# Nanobody edits against a euryarchaeal leucine-responsive regulatory protein

Target, the leucine-responsive regulatory protein from Euryarchaeota: MDEIDDAILRELQKDGRMSMAELGSMLGIAPSTVFKRIEKLKNAGILERFTIVINQKCFEHTLVAFLNVRVHPDGKPEVEEFMRSLPSILELYEVLEPGDFFVKVRVQNISELKRSVLVPLSGLPGVRDIQTIISVRKVKEQT

Starting nanobody: QVQLQESGGGLVQAGGSLRLSCAASGNPEDLSLMGWYRQAPGKEREFVAAIKSSLTTFYADSVKGRFTISRDNAKNTVYLQMNSLKPEDTAVYYCASIAYDYWGQGTQVTVSS

Predicted structure:
């Protein structure tokens, strides 16, 4: 990855909607060169996808919880796969201590947390324990 | 929006079998993780089984080996084959889109001793 590739990525991080012509004009290169560089970055797996960043205040009426999930070693892959399938799980970390997984969840309310996350997760044979921490106010979150 | 309709419940003798069906409609993304829960009188609702659109399955310990969850993605239908039924399996069984917290109305399963 060279200086041109790095500049393309930096500009796209600021504005993912920039056109090949705009990037080319800004960087002093032809739009066709920008296109080829972006395709190279995609094929190399360096540029994975385009997405949006949403102001999380639009989710102010939701509940955020943190889970510490302890699992039996033999059941760990099954529990991980189950958790990967839950869109309410925003962050999933394998941790050393305390517990085996540390999880950030966003749901509409405690009833949804129980029904869609805690009950099915606790029902899996690999799960030994789930400690739940309910967030009452998001004071700061930095991305 | 997701709509779920269970069928196949009923009365059966201990040791018998039943097959539950859940006809689902909605966006394929909303049906990615489907499953069954049950609630016996006076008890809290409990997890029974789940299946991904990829056909990976998950089972509660209490039903593993006796129950089999399956799905037909072409028909958007989820099945629960319940074998070796016990009186303890008596409950209302709910089909769910677990990922998005959608629920059916439930179907009664009664296992007589």
């Amino acid at each position: 990855m060279d200086e041109i590739d790095d500049a393309i990525l930096r500009e796209l991080q600021k504005d993912g909607r920039m056109s090949m012509a705009e990037l080319g004009s800004m960087l002093g290169i032809a739009p066709s060169t920008v296109f080829k560089r972006i395709e190279k970055l995609k094929n190399a797996g360096i540029l994975e996808r385009f997405t949006i960043v949403i102001n999380q205040k639009c989710f102010e009426h939701t509940l955020v919880a943190f889970l510490n999930v302890r699992v039996h070693p033999d059941g760990k892959p099954e529990v991980e796969e189950f958790m990967r399938s839950l869109p309410s799980i925003l962050e999933l970390y394998e941790v050393l201590e305390p517990g085996d997984f540390f999880v950030k969840v966003r749901v509409q309310n405690i009833s949804e947390l129980k029904r869609s996350v805690l009950v099915p997760l606790s029902g899996l044979p690999g799960v030994r324990d789930i400690q739940t921490i309910i967030s009452v106010r998001k004071v700061k979150e930095q991305t | 929006q997701v709509q779920l309709q269970e069928s196949g419940g009923g009365l059966v003798q201990a040791g018998g079998s039943l097959r539950l069906s859940c006809a689902a409609s909605g966006n394929p993304e909303d049906l990615s993780l489907m499953g069954w829960y049950r609630q016996a009188p006076g008890k809290e609702r409990e997890f029974v089984a789940a299946i991904k659109s990829s056909l990976t399955t998950f089972y509660a310990d209490s039903v593993k080996g006796r129950f089999t969850i399956s799905r037909d993605n072409a028909k958007n239908t989820v099945y629960l084959q319940m074998n070796s039924l016990k009186p303890e399996d008596t409950a209302v069984y709910y089909c769910a889109s677990i990922a998005y917290d959608y629920w059916g109305q439930g179907t009664q399963v009664t296992v007589s001793s």

## The site

The nanobody covered two stretches of the target, Glu78 to Pro87 and Glu112 to Pro125, each part helix and part loop. Nonpolar residues such as Phe82, Val119 and Pro120 lay among charged ones such as Glu81 and Arg115.

All structures and outcomes here were computed, not measured. Numbering runs sequentially along each chain rather than by an antibody scheme. Each candidate was built from the current lead and compared with it.

## CDR2 and CDR3 against the helices

The first candidate was T56E+D101P. In the binder, Thr56 had hydrogen-bonded to target Glu81, while Asp101 lay against target Glu112, formed a salt bridge with Arg115 and hydrogen-bonded to Ser116. The pair was predicted to weaken binding greatly, and no reliable pose emerged. Glutamate may have repelled Glu81, and proline cannot replace aspartate's polar bonds.

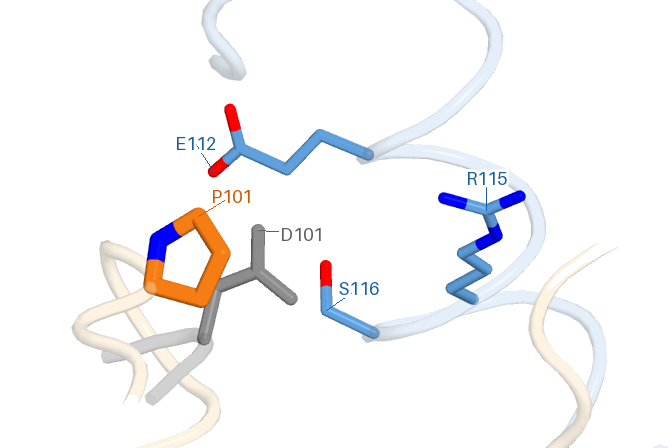
D101P near target Glu112, Arg115 and Ser116, with the old side chain gray, the new one orange and target residues blue. These views use one predicted model apiece and draw its polar contacts as dashes; the discussion ignores those that don't recur across predictions.

T56F+F58Y changed the same threonine along with Phe58, which had rested on target Glu78, Glu81, Phe82 and Leu124. The calculation strongly disfavored it and could not place the binder with confidence. Either losing the threonine's hydroxyl or adding one to a closely packed ring could have been responsible.

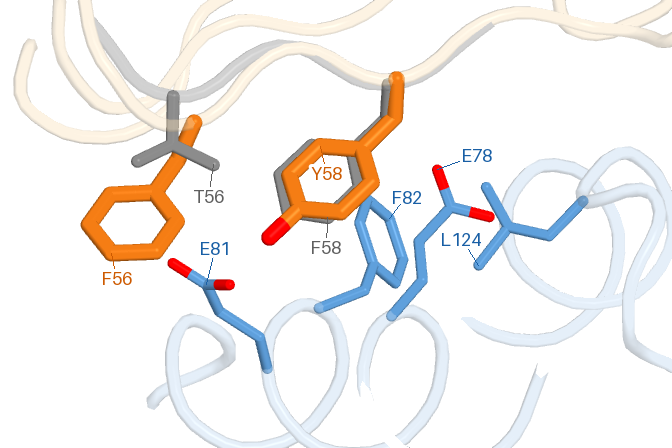
T56F+F58Y overlaid on the lead's pose, with target Glu78, Glu81, Phe82 and Leu124.

I98V shortened a CDR3 residue that had packed against target Ser116 and made a backbone hydrogen bond to it. The modelled interface deteriorated sharply. Valine only grazed target Phe82, Leu86, Ser116 and Pro120, and binder Leu33 lost contact with Phe82. Isoleucine's extra carbon probably helped seat the loop.

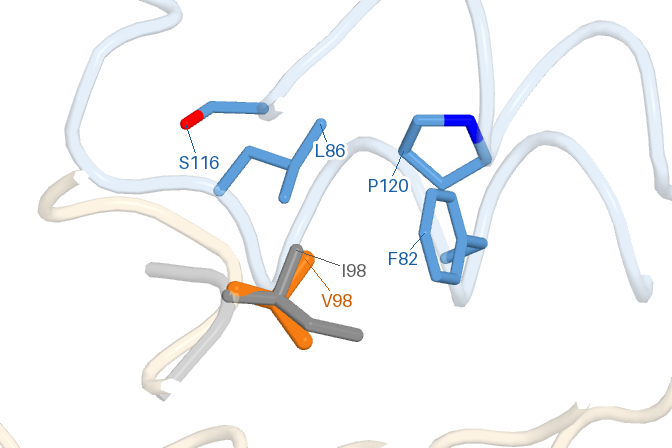
I98V among target Phe82, Leu86, Ser116 and Pro120.

## In and around CDR2

In M34I+K52L, Met34 had made no steady target contact, whereas Lys52 had formed a salt bridge with target Glu81 and leaned on Ser85. This candidate was predicted to boost binding and became the current lead. Leu52 kept the Ser85 contact, Ile34 stayed off the target, and binder Phe47 gained contact with target Leu124. An exposed salt bridge may have been worth less than compact packing, though the gain could not be assigned to either edit alone.

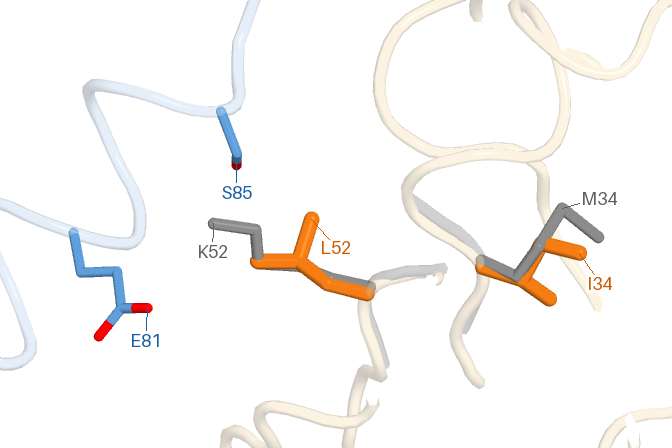
M34I+K52L, with target Glu81 and Ser85.

Y59P replaced a tyrosine that had only brushed target Gly123, Leu124 and Pro125. The modelled interface improved, and the edit was carried forward. Proline itself hardly met the target, but binder Asp61 gained a backbone-to-backbone hydrogen bond with target Gly123. The Thr56 bond to target Glu81 and the Phe58 contact with Leu124 disappeared. Proline's constrained backbone may have positioned the segment for the new bond.

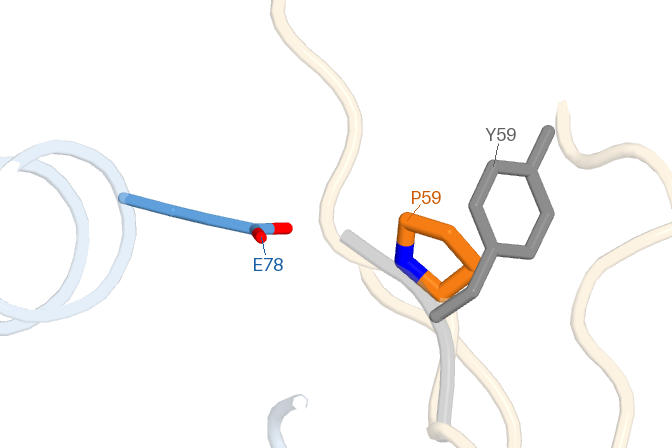
Y59P near target Glu78.

Next came L52H+I98S, at the binder residues lying against target Ser85 and Ser116, respectively. It was predicted to destabilize the complex severely, and its pose was uncertain. Both replacements were more polar, and serine removed even more of Ile98's bulk than valine had, which may have sufficed.

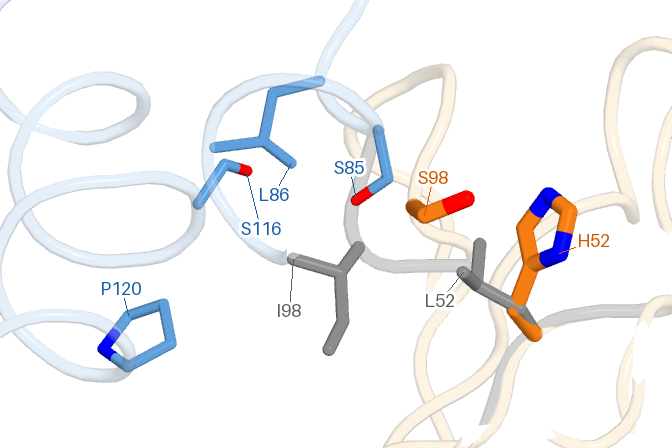
L52H+I98S overlaid on the lead's pose, with target Ser85, Leu86, Ser116 and Pro120.

L52M changed only the leucine beside target Ser85. The calculation disfavored it. Methionine still packed on Ser85, so the contacts offered no explanation, although its more flexible chain may have cost more to hold in place.

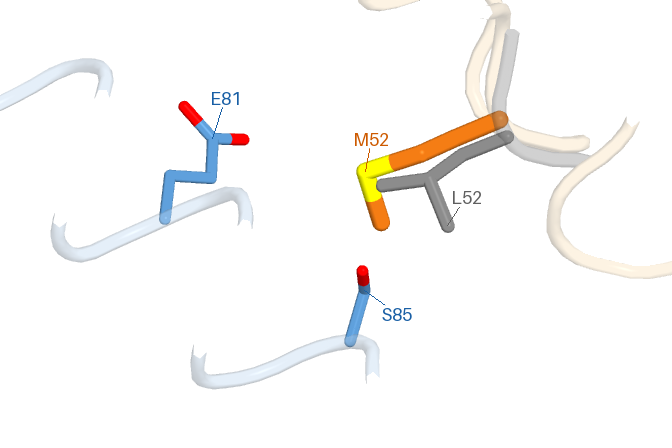
L52M beside target Glu81 and Ser85.

L55G+P59Y altered Leu55, which had no steady target contact, and Pro59, which had lightly touched target Glu78, Leu124 and Pro125. Together the edits were predicted to diminish binding. The Thr56 bond to target Glu81 and the Phe58 contact with Leu124 returned, while Asp61 lost its bond to Gly123. This reversal of the earlier trade suggested a role for proline, but Gly55, still off the target, may also have loosened the loop.

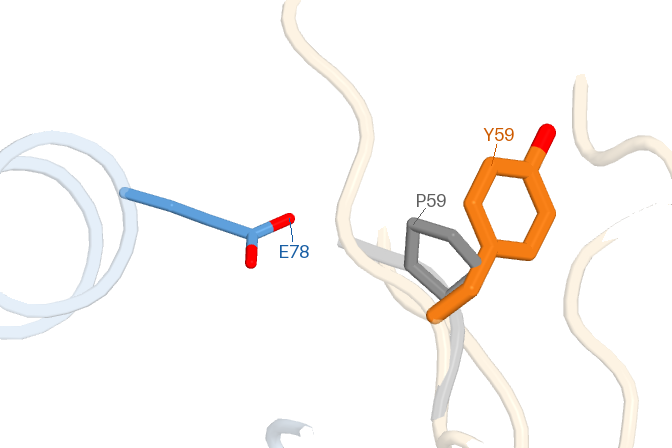
P59Y near target Glu78.

L52K+P59Y put the starting residues back in place of the leucine on target Ser85 and the proline at the interface's edge. The modelled interface deteriorated. Lys52 regained its salt bridge with target Glu81, and Phe58 again reached Leu124. Only M34I remained from the earlier edits, so it evidently could not account for the lead's whole advantage.

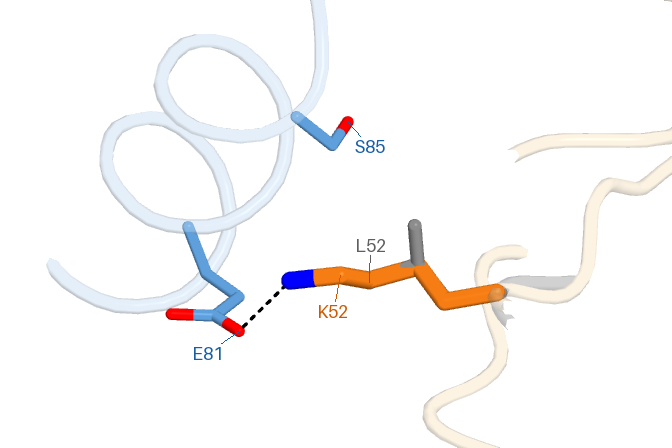
L52K beside target Glu81 and Ser85.

L52R+I98T returned to the binder's contacts with target Ser85 and Ser116. A large drop in binding was predicted, with no dependable pose. Arginine could in principle have paired with target Glu81, but it is bulky, and threonine offered less nonpolar surface than isoleucine. Their effects could not be separated.

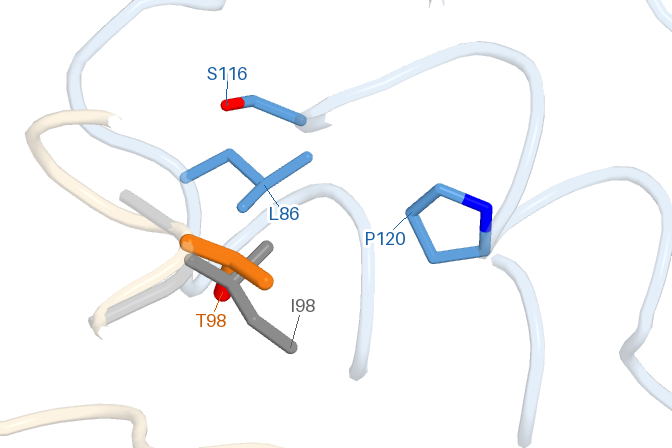
I98T overlaid on the lead's pose, with target Leu86, Ser116 and Pro120.

## Around target Pro87 and the Glu78–Phe82 helix

A99I enlarged the CDR3 alanine that had sat against target Pro87. It was heavily disfavored by the calculation. Isoleucine still touched Pro87, but binder Tyr100 no longer did. Binder Asp101 moved away from the like-charged target Glu112 and lost its hydrogen bond to Ser116. The added bulk probably displaced the rest of the loop.

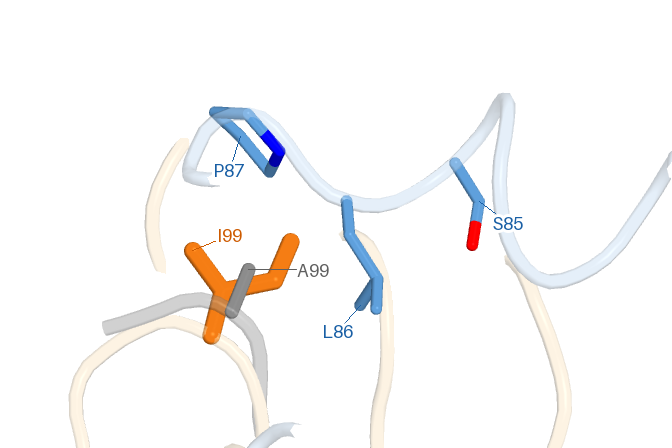
A99I beside target Ser85, Leu86 and Pro87.

T57G removed a CDR2 side chain that had scarcely reached target Glu78. The edit was predicted to destabilize the complex substantially. Glycine made no steady contact, and the binder shifted. Its Tyr37 traded packing on target Val119 and Pro120 for Arg115, Phe47 left Gly123, and Leu52 picked up Glu81 and Phe82. Threonine may have mattered mainly by holding the CDR2 strand in shape.

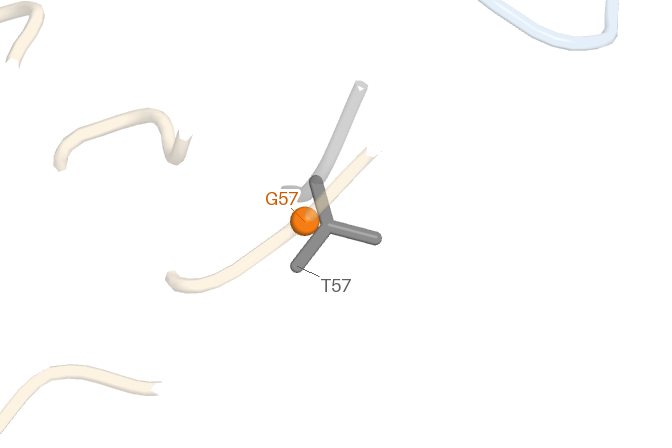
T57G, with the previous binder overlaid on the new pose and no target residue near enough to draw.

In CDR1, L33W replaced the leucine resting on target Phe82. Binding was predicted to weaken drastically, and no credible pose was found. Tryptophan was probably too large for the space.

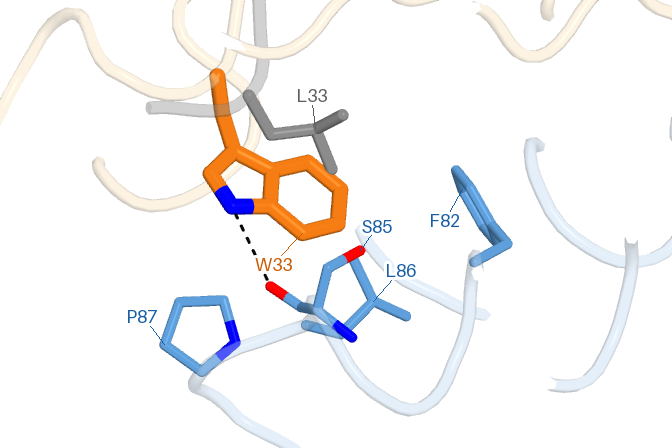
L33W near target Phe82, Ser85, Leu86 and Pro87.

F58I exchanged the ring lying across target Glu78, Glu81 and Phe82 for a branched aliphatic group. The calculation came out strongly against it, leaving the binder's position unresolved. Hydrophobicity alone seemed insufficient, perhaps because a flat ring covered this helix better.

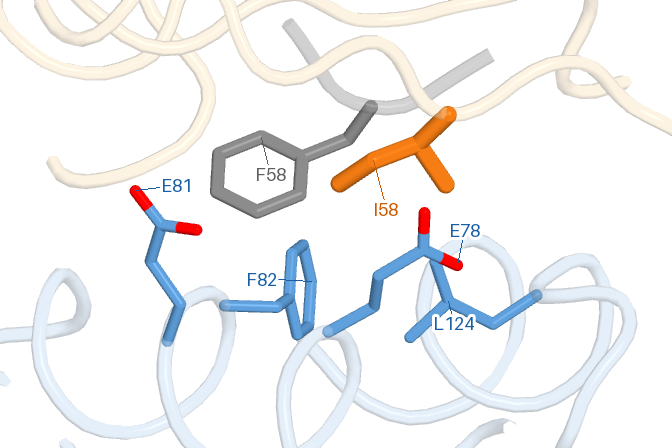
F58I with target Glu78, Glu81, Phe82 and Leu124.

L33V+F58Y changed both binder residues that had packed on target Phe82. This was predicted to diminish binding greatly, and the model settled on no trustworthy pose. Valine may have fallen short of Phe82, or tyrosine's hydroxyl may have fitted poorly. Tyr58 was never tried alone.

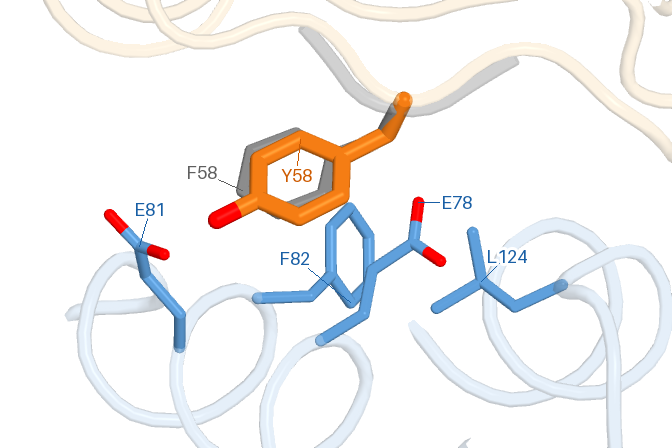
F58Y overlaid on the lead's pose, with target Glu78, Glu81, Phe82 and Leu124.

P59V+A99V replaced the proline skimming target Glu78, Leu124 and Pro125 and the alanine on target Pro87. The modelled interface deteriorated badly. Each valine kept its predecessor's contacts, but binder Leu33 left target Phe82, Tyr100 left Pro87, and Asp101 drew away from Glu112. The resemblance to A99I suggested crowding at position 99, though losing proline may have contributed.

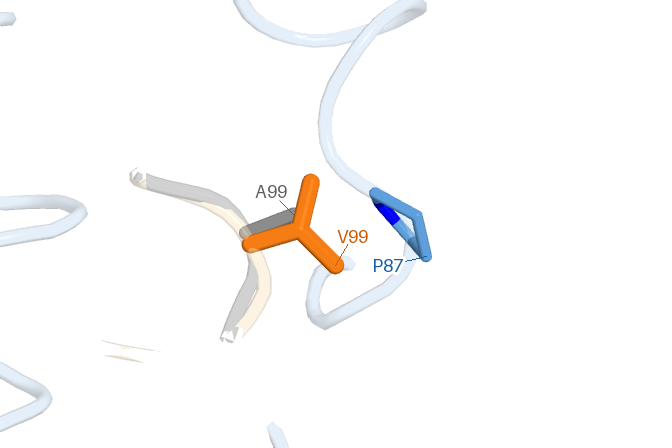
A99V beside target Pro87, with the previous binder overlaid on the new pose.

## The resulting complex

The best design carried M34I+K52L+Y59P. It had a confidently modelled interface and was strongly favored over the starting nanobody.

Its sequence: QVQLQESGGGLVQAGGSLRLSCAASGNPEDLSLIGWYRQAPGKEREFVAAILSSLTTFPADSVKGRFTISRDNAKNTVYLQMNSLKPEDTAVYYCASIAYDYWGQGTQVTVSS

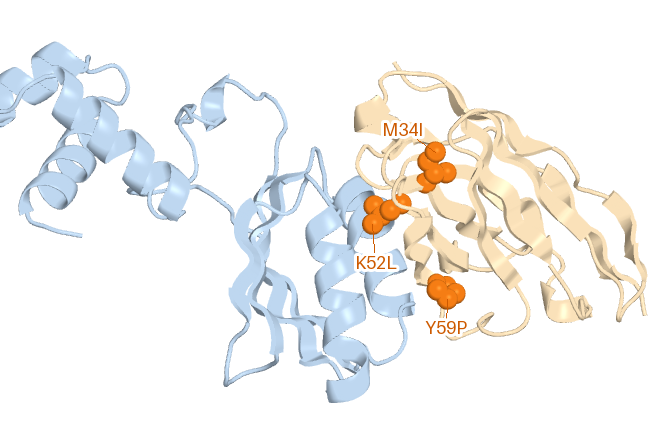
The whole final complex, with the target pale blue, the binder pale orange and side chains differing from the start as orange spheres.

## What this target wants

The predictions favored closely fitted nonpolar side chains on the binder: a medium-sized Leu33 on target Phe82, an aromatic Phe58 across Glu78, Glu81 and Phe82, a full-length Ile98 at Ser116, and a small Ala99 at Pro87, alongside Tyr100. Beside target Ser85, Leu52 was preferred to methionine, and no salt bridge to Glu81 was needed.

The second stretch of the target was held by binder Tyr37 and Phe47 on Val119 and Pro120, Trp103 on Arg115, and the polar bonds of Asp101 to Arg115 and Ser116. None of these was tested by a single edit. Backbone shape also appeared to count, with Thr57 retained and Pro59 accompanying the Asp61 bond to target Gly123.

The calculations argued against much greater bulk at binder position 33, larger branched residues at 99, smaller residues at 98, loss of the ring at 58 and glycine at 57.